Target, a ferredoxin from the DPANN group: MAKTTVILEKFKCIGCGTCAALCPEFWELEDMKAKLKGSKLKNTSEGEIETLEKDLNKDQLKCNHDCEQNCPVACIQVK

Starting antibody Fv, numbered sequentially along each chain: VH: QVQLQQSGAELARPGASVKLSCKASGYTSTIGRLSWVKQRTGQGLEWIGENIPLTGFTYHNEKFRGKATLTADKSSSTAYVQLSSLTSEDSAVYFCARGNSTRGYEYWGQGTLVTVSA VL: DVLMTQTPLSLPVSLGDQASISCRSSQSLLNFDGTNLLEWYLQKPGQSPKLLIYKASNRASGVPDRFSGSGSGTDFTLKISRVEAEDLGVYYCFQSAHEPKTFGGGTKLEIK

Folding the sequences together gives this model.
Amino acid sequence: MAKTTVILEKFKCIGCGTCAALCPEFWELEDMKAKLKGSKLKNTSEGEIETLEKDLNKDQLKCNHDCEQNCPVACIQVK
Amino acid sequence: QVQLQQSGAELARPGASVKLSCKASGYTSTIGRLSWVKQRTGQGLEWIGENIPLTGFTYHNEKFRGKATLTADKSSSTAYVQLSSLTSEDSAVYFCARGNSTRGYEYWGQGTLVTVSA
Amino acid sequence: DVLMTQTPLSLPVSLGDQASISCRSSQSLLNFDGTNLLEWYLQKPGQSPKLLIYKASNRASGVPDRFSGSGSGTDFTLKISRVEAEDLGVYYCFQSAHEPKTFGGGTKLEIK
């Protein structure tokens, strides 16, 4: 069981590029939307989400939390 | 500890423009994402928009498109809102606040009063 | 725009009373991770707003435990278990789940 889950609510993303700038190991900007590298795509009634379950080291966890805190539309969650 | 210090009160005539500033301070503090909030005298709060200096991205309430222009200067840790084509409806206190998507607006400037009168 | 409706508009109380303020949103404020993007702010006269509660139920740093937030989706409540004089002012709920971000109309807490 993975220790950390990273979630992107892709349908909320406005394409600001912040996550790709802060955490390029995990995030890129594709077609004016954030993309979570290595994620599984799931369709929900509200739209597309992407999830990644992975053991993250201290630095990887920090950069993903930076993305969570700095996403202007709160479309990134780190659990 | 972050502090947000806003520029002083503005008195302007209809049709003019004013540019308000919000400086983030606290050693090693980055400006971060800054939002702007309008409050007319005796009335509620209205979210204007936000600037993201890291990427240069801005977004705002469509109601303020063309009225408010949000910019920032990373080197001075200062955010700006320029209000154009002023009318009496623009008379208000304007607050800046630092955004954090997991914690909300923990840091607020003291507000800048803008008065528009003929 | 998401409409945030607060009730009551004005809430007169005696010191030591419990106070309860309602906020209802026109759309769900629930994120995928199960958290609600709903905040409560207090603005005292002549001051900037101050964050009290984030994610519907978490107290911000330095906020006394007599403040509590509850609710989910579209229906939220702020409670003050024992009102003190320093609690007087206007309370605003705020949603950041939908753009543009919107405040409620405010609830003035005042002494009878």

All structures and outcomes here come from prediction, not laboratory measurement.

## Mutant 1

Heavy-chain F57 rests against target I14 and C16. What is the net effect on predicted binding when the starting design, our first reference, receives F57->K?

Result: A large net loss. The mutant has no reliable pose. Lysine probably covers this nonpolar patch less well than an aromatic ring.

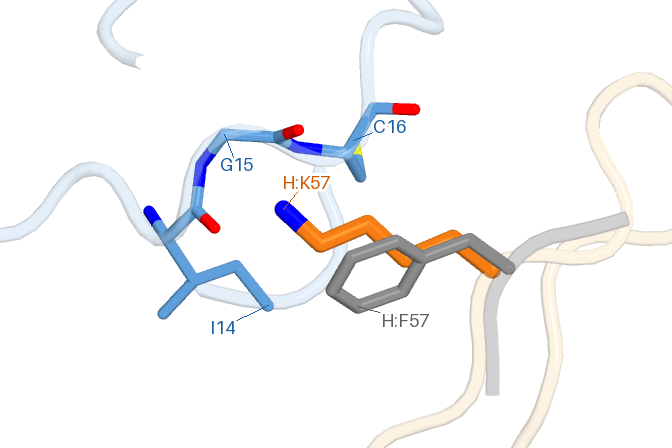
Heavy-chain F57->K, overlaid on the reference pose near target I14, G15 and C16, with the old side chain gray, the new orange and the target's residues blue. Dashes in these pictures mark polar contacts in a single prediction; the text counts only contacts that most of the models share.

## Mutant 2

Heavy-chain E50 only grazes target P72. How is predicted binding affected by E50->L?

Result: It isn't, really. Leucine packs against P72 and light-chain D33 gains a hydrogen bond to target Q77, but heavy-chain T55 loses target G17. These changes may cancel out.

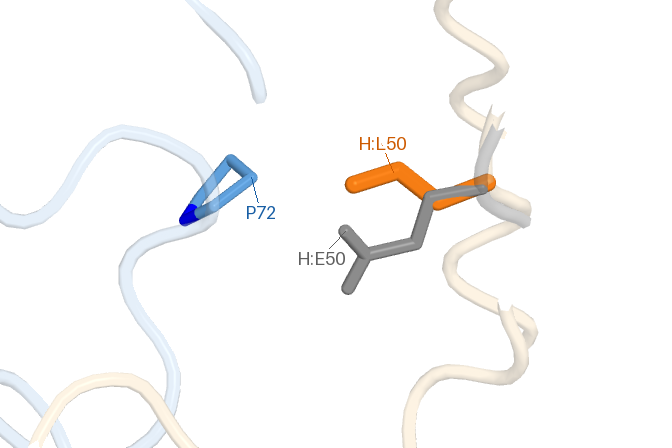
Heavy-chain E50->L beside target P72.

## Mutant 3

Heavy-chain T55 hydrogen-bonds to the backbone of target C16 and lies against G17. Does T55->H send predicted binding up, down, or leave it flat?

Result: Far down. No dependable pose emerges. A small hydroxyl-bearing residue can sit close to the target's backbone, where a histidine ring likely cannot fit.

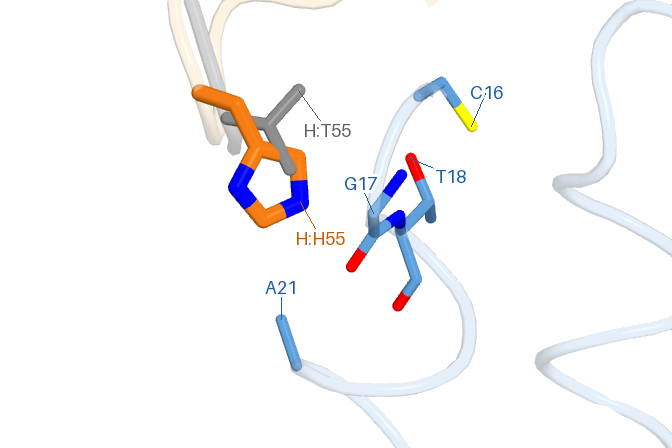
Heavy-chain T55->H near target C16, G17, T18 and A21.

## Mutant 4

Heavy-chain I52 packs against target C16 and P72. What is the net effect of I52->L on modelled binding?

Result: No net effect. Leucine keeps both contacts, and heavy-chain Y59 adds one with target V73. Either branched hydrocarbon seems to suit this spot.

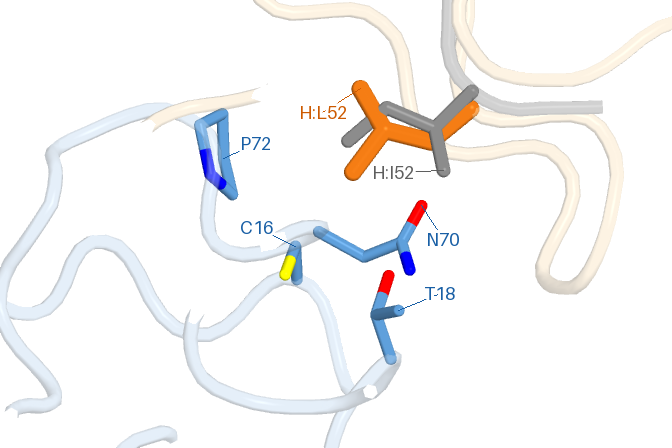
Heavy-chain I52->L among target C16, T18, N70 and P72.

## Mutant 5

Heavy-chain L54 covers A21 and L22 on a target helix. How is predicted binding affected by L54->G?

Result: Very negatively. The complex cannot be modelled with confidence. Glycine presumably leaves the hydrophobic patch bare and may also loosen CDR-H2.

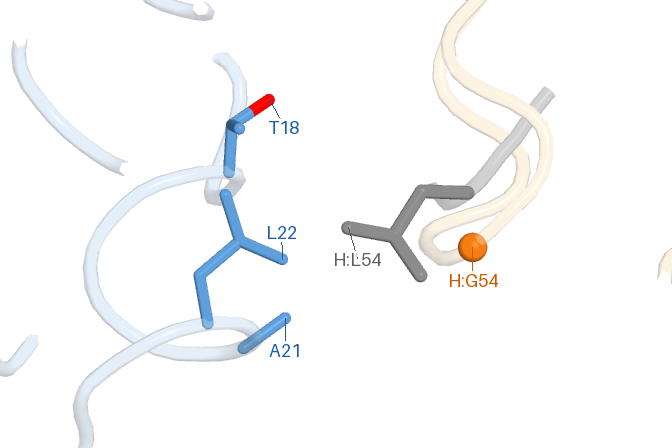
Heavy-chain L54->G near target T18, A21 and L22.

## Mutant 6

Heavy-chain S101, in CDR-H3, hydrogen-bonds to the backbone of target Q69 and C71. Up, down, or flat: where does S101->L take predicted binding?

Result: Flat. The hydrogen bonds disappear and leucine leans on target A74 instead, perhaps making up the difference through nonpolar contact.

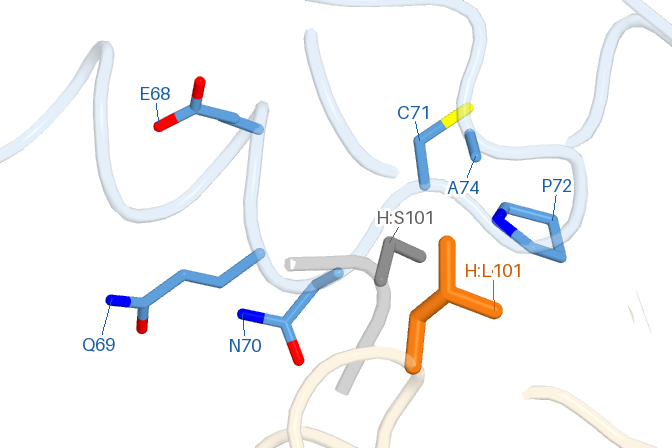
Heavy-chain S101->L near target Q69, C71 and A74.

## Mutant 7

Heavy-chain N100 lies against target Q69. What is the net effect on computed binding when the reference receives N100->G?

Result: A net loss. Glycine hardly reaches Q69, and heavy-chain T55 loses target G17. Asparagine may supply a fit or loop shape that glycine cannot.

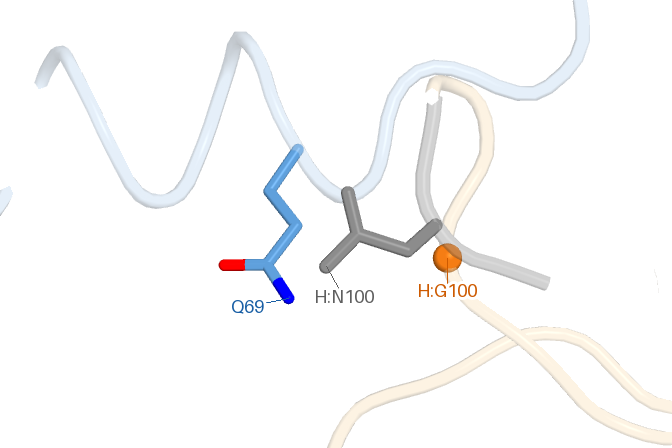
Heavy-chain N100->G beside target Q69.

## Mutant 8

Heavy-chain I52 still sits against target C16 and P72 in the reference. How is predicted binding affected by I52->E?

Result: Very negatively, with no trustworthy pose. Since leucine is tolerated, the likely problem is burying a charge against nonpolar residues.

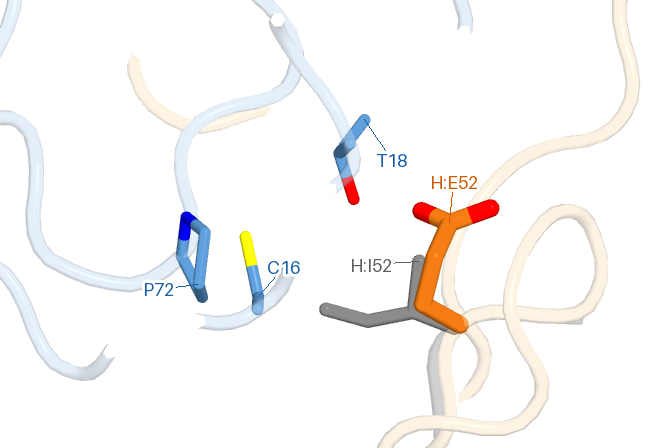
Heavy-chain I52->E near target C16, T18 and P72.

## Mutant 9

Heavy-chain N100 contacts target Q69. Is predicted binding up, down, or flat with N100->I?

Result: Down. Isoleucine still touches Q69, while heavy-chain T55 shifts from target G17 to T18. Contact with Q69 alone appears insufficient, so asparagine's polarity or shape may matter.

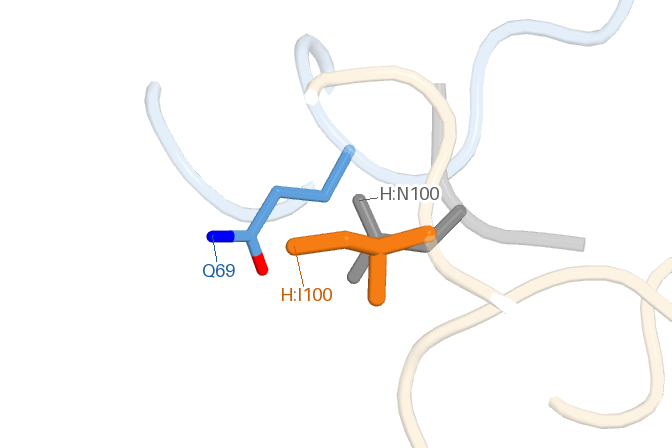
Heavy-chain N100->I beside target Q69.

## Mutant 10

Light-chain D33, in CDR-L1, rests on Q77 in a target strand. What is the net effect of D33->A on predicted binding?

Result: A large net gain, and this mutant becomes the reference. Alanine touches both Q77 and K79, and its neighbors rearrange. Light-chain N31 gives up hydrogen bonds to target K12 and A74 to pack on Q77, while light-chain F32 exchanges target I7 for F11 and T44. Removing a carboxylate, which is costly to strip of water, may let the loop settle more closely.

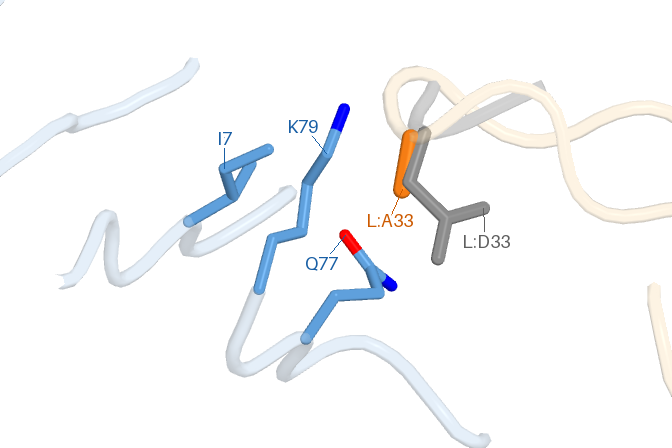
Light-chain D33->A near target I7, Q77 and K79.

## Mutant 11

Light-chain A97, in CDR-L3, just brushes target K12. How is modelled binding affected by A97->R?

Result: Positively, so the reference now carries both D33->A and A97->R. Arginine forms salt bridges with target E9 and E46, and a backbone hydrogen bond links it to K12. Pairing with the two acids probably outweighs repulsion from K12's nearby positive charge.

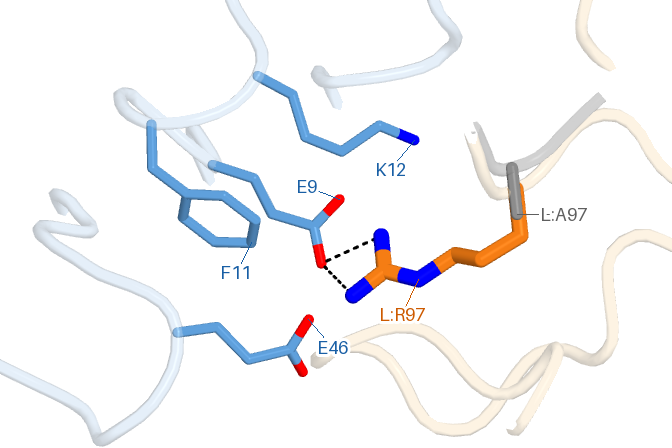
Light-chain A97->R among target E9, F11, K12 and E46.

## Mutant 12

Light-chain F32 now packs against target E9, F11, T44 and E46, with a backbone hydrogen bond to E9. Does predicted binding go up, go down, or stay flat with F32->I?

Result: It stays flat. Isoleucine keeps the hydrogen bond and packs against target I7, E9 and I49. This surface apparently accommodates more than one hydrophobic shape.

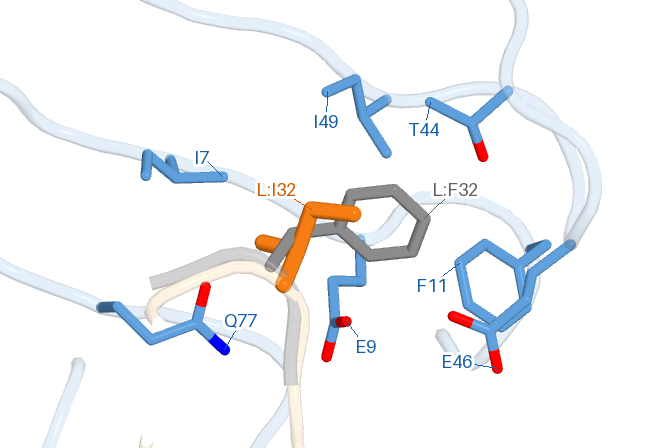
Light-chain F32->I near target I7, E9, F11, T44, E46 and I49.

## Mutant 13

Heavy-chain G32 has no lasting contact with the target. What is the net effect of G32->N on computed binding?

Result: No net effect. Asparagine also stays clear of the target, which likely explains the tolerance, although heavy-chain I31 now reaches target L22.

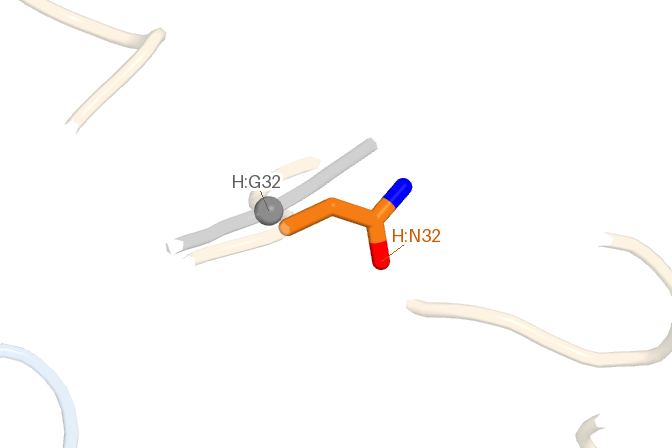
Heavy-chain G32->N, with no target residue close enough to draw.

## Mutant 14

In the current reference, heavy-chain F57 covers target I14, G15 and C16. How is predicted binding affected by F57->K in this setting?

Result: Negatively. This time there is a pose, in which lysine touches C16 and hydrogen-bonds to the backbone of G15. It loses I14, however, and heavy-chain N100 loses target Q69. The new bond seems a poor substitute for the ring's packing.

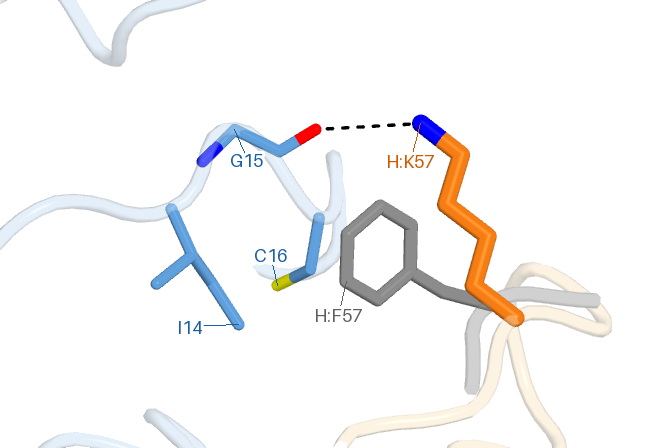
Heavy-chain F57->K beside target I14, G15 and C16.

## Mutant 15

Heavy-chain S101 hydrogen-bonds to the backbone of target Q69 and C71 and packs against Q69 and A74. Up, down, or flat: where does S101->H take predicted binding?

Result: Far down. Histidine keeps both hydrogen bonds and adds one to target P72, but other contacts suffer. Heavy-chain R33 and T55 lose their bonds to target N70 and C16, respectively, and heavy-chain I52 loses P72. Leucine is tolerated in the starting design, so the rigid ring's placement may matter more than bulk alone.

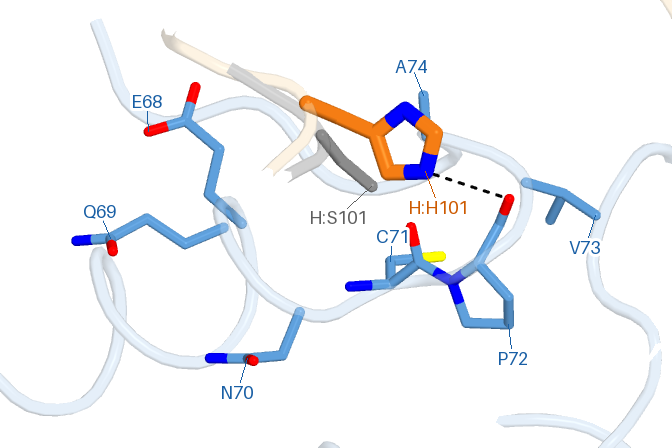
Heavy-chain S101->H near target Q69, N70, C71, P72 and A74.

## Mutant 16

Light-chain T35 makes no consistent contact with the target. What is the net effect of T35->D on predicted binding?

Result: No net effect. Aspartate makes none either, so its charge probably sits too far away to matter.

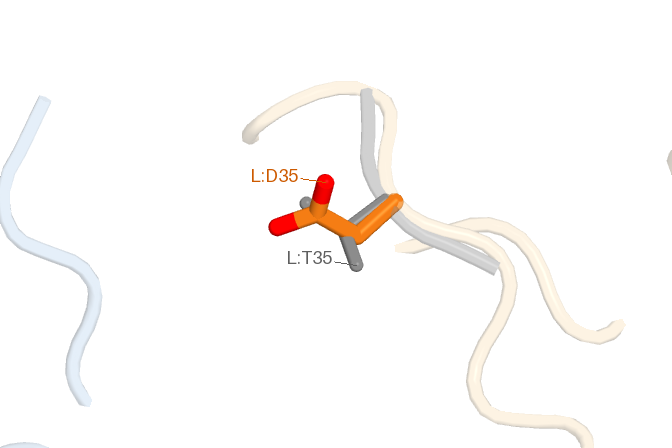
Light-chain T35->D, with no target residue within drawing range.

## Mutant 17

Light-chain E99 lies against target V73. How is modelled binding affected by E99->Q?

Result: Negatively. Glutamine keeps the same contact, so the contacts leave the loss unexplained. The negative charge may help in some less direct way.

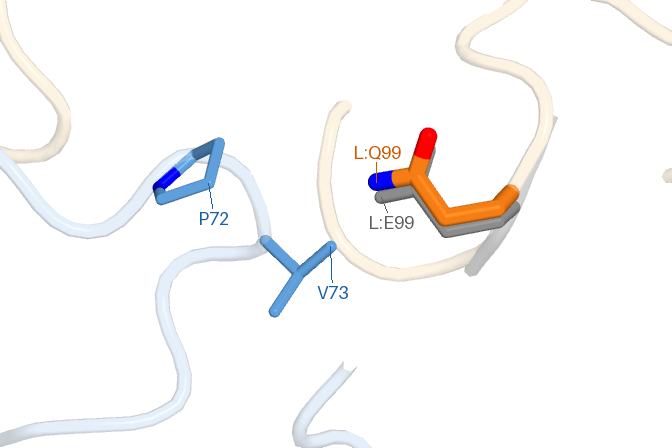
Light-chain E99->Q near target P72 and V73.

## Mutant 18

Heavy-chain N100 still rests on target Q69. Is predicted binding up, down, or flat with N100->L?

Result: Down. Leucine keeps that contact, but heavy-chain R33 loses its hydrogen bond to target N70, and light-chain N31 loses target Q77. With glycine and isoleucine also losing ground, asparagine's compact polar amide seems the better match.

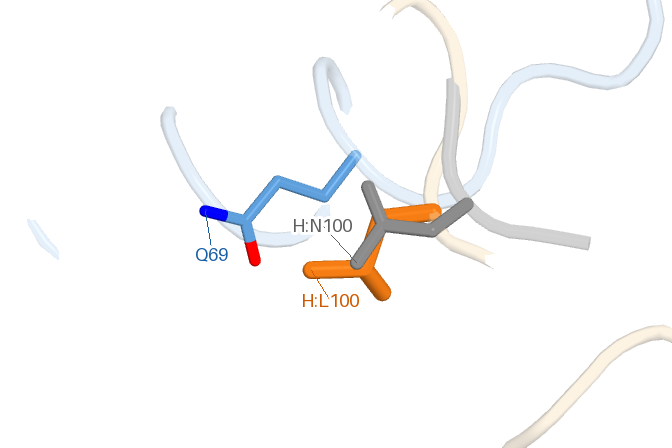
Heavy-chain N100->L beside target Q69.

## What the predictions favor

The best design is mutant 11, carrying light-chain D33->A + A97->R. It has a confidently modelled interface and is predicted to bind far better than the starting design.

Final sequence: VH: QVQLQQSGAELARPGASVKLSCKASGYTSTIGRLSWVKQRTGQGLEWIGENIPLTGFTYHNEKFRGKATLTADKSSSTAYVQLSSLTSEDSAVYFCARGNSTRGYEYWGQGTLVTVSA VL: DVLMTQTPLSLPVSLGDQASISCRSSQSLLNFAGTNLLEWYLQKPGQSPKLLIYKASNRASGVPDRFSGSGSGTDFTLKISRVEAEDLGVYYCFQSRHEPKTFGGGTKLEIK

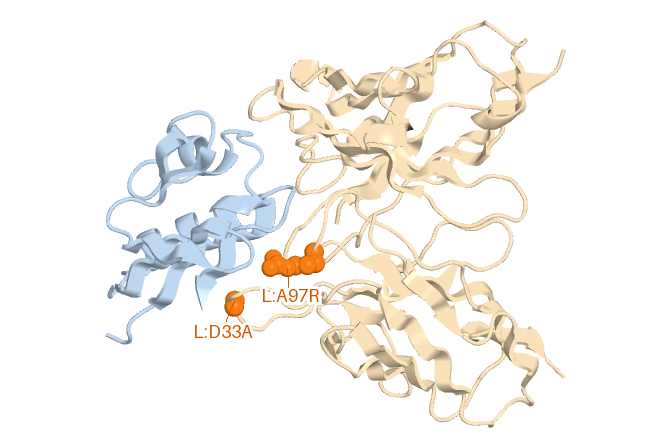
The final complex, with the target pale blue, the binder pale orange and the side chains of light-chain D33->A + A97->R as orange spheres.

On the heavy chain, the predictions favor hydrophobic cover of the target's cysteine-rich loops and adjoining helix: isoleucine or leucine at 52 against target P72, L54 against A21 and L22, and F57 over I14 through C16. They also favor small polar residues, with heavy-chain T55 bonding to the backbone of target C16 and heavy-chain N100 beside target Q69. Heavy-chain S101 bonds to the target's backbone nearby, though leucine does about as well in the starting design.

On the light chain, they favor small, uncharged A33 against target Q77 and K79, and positive R97 reaching target E9 and E46. Light-chain 32 accepts phenylalanine or isoleucine, while 99 prefers glutamate to glutamine.

The predictions argue against glutamate at heavy-chain 52, lysine at 57, glycine at 54, histidine at 55 or 101, and glycine, isoleucine or leucine at 100.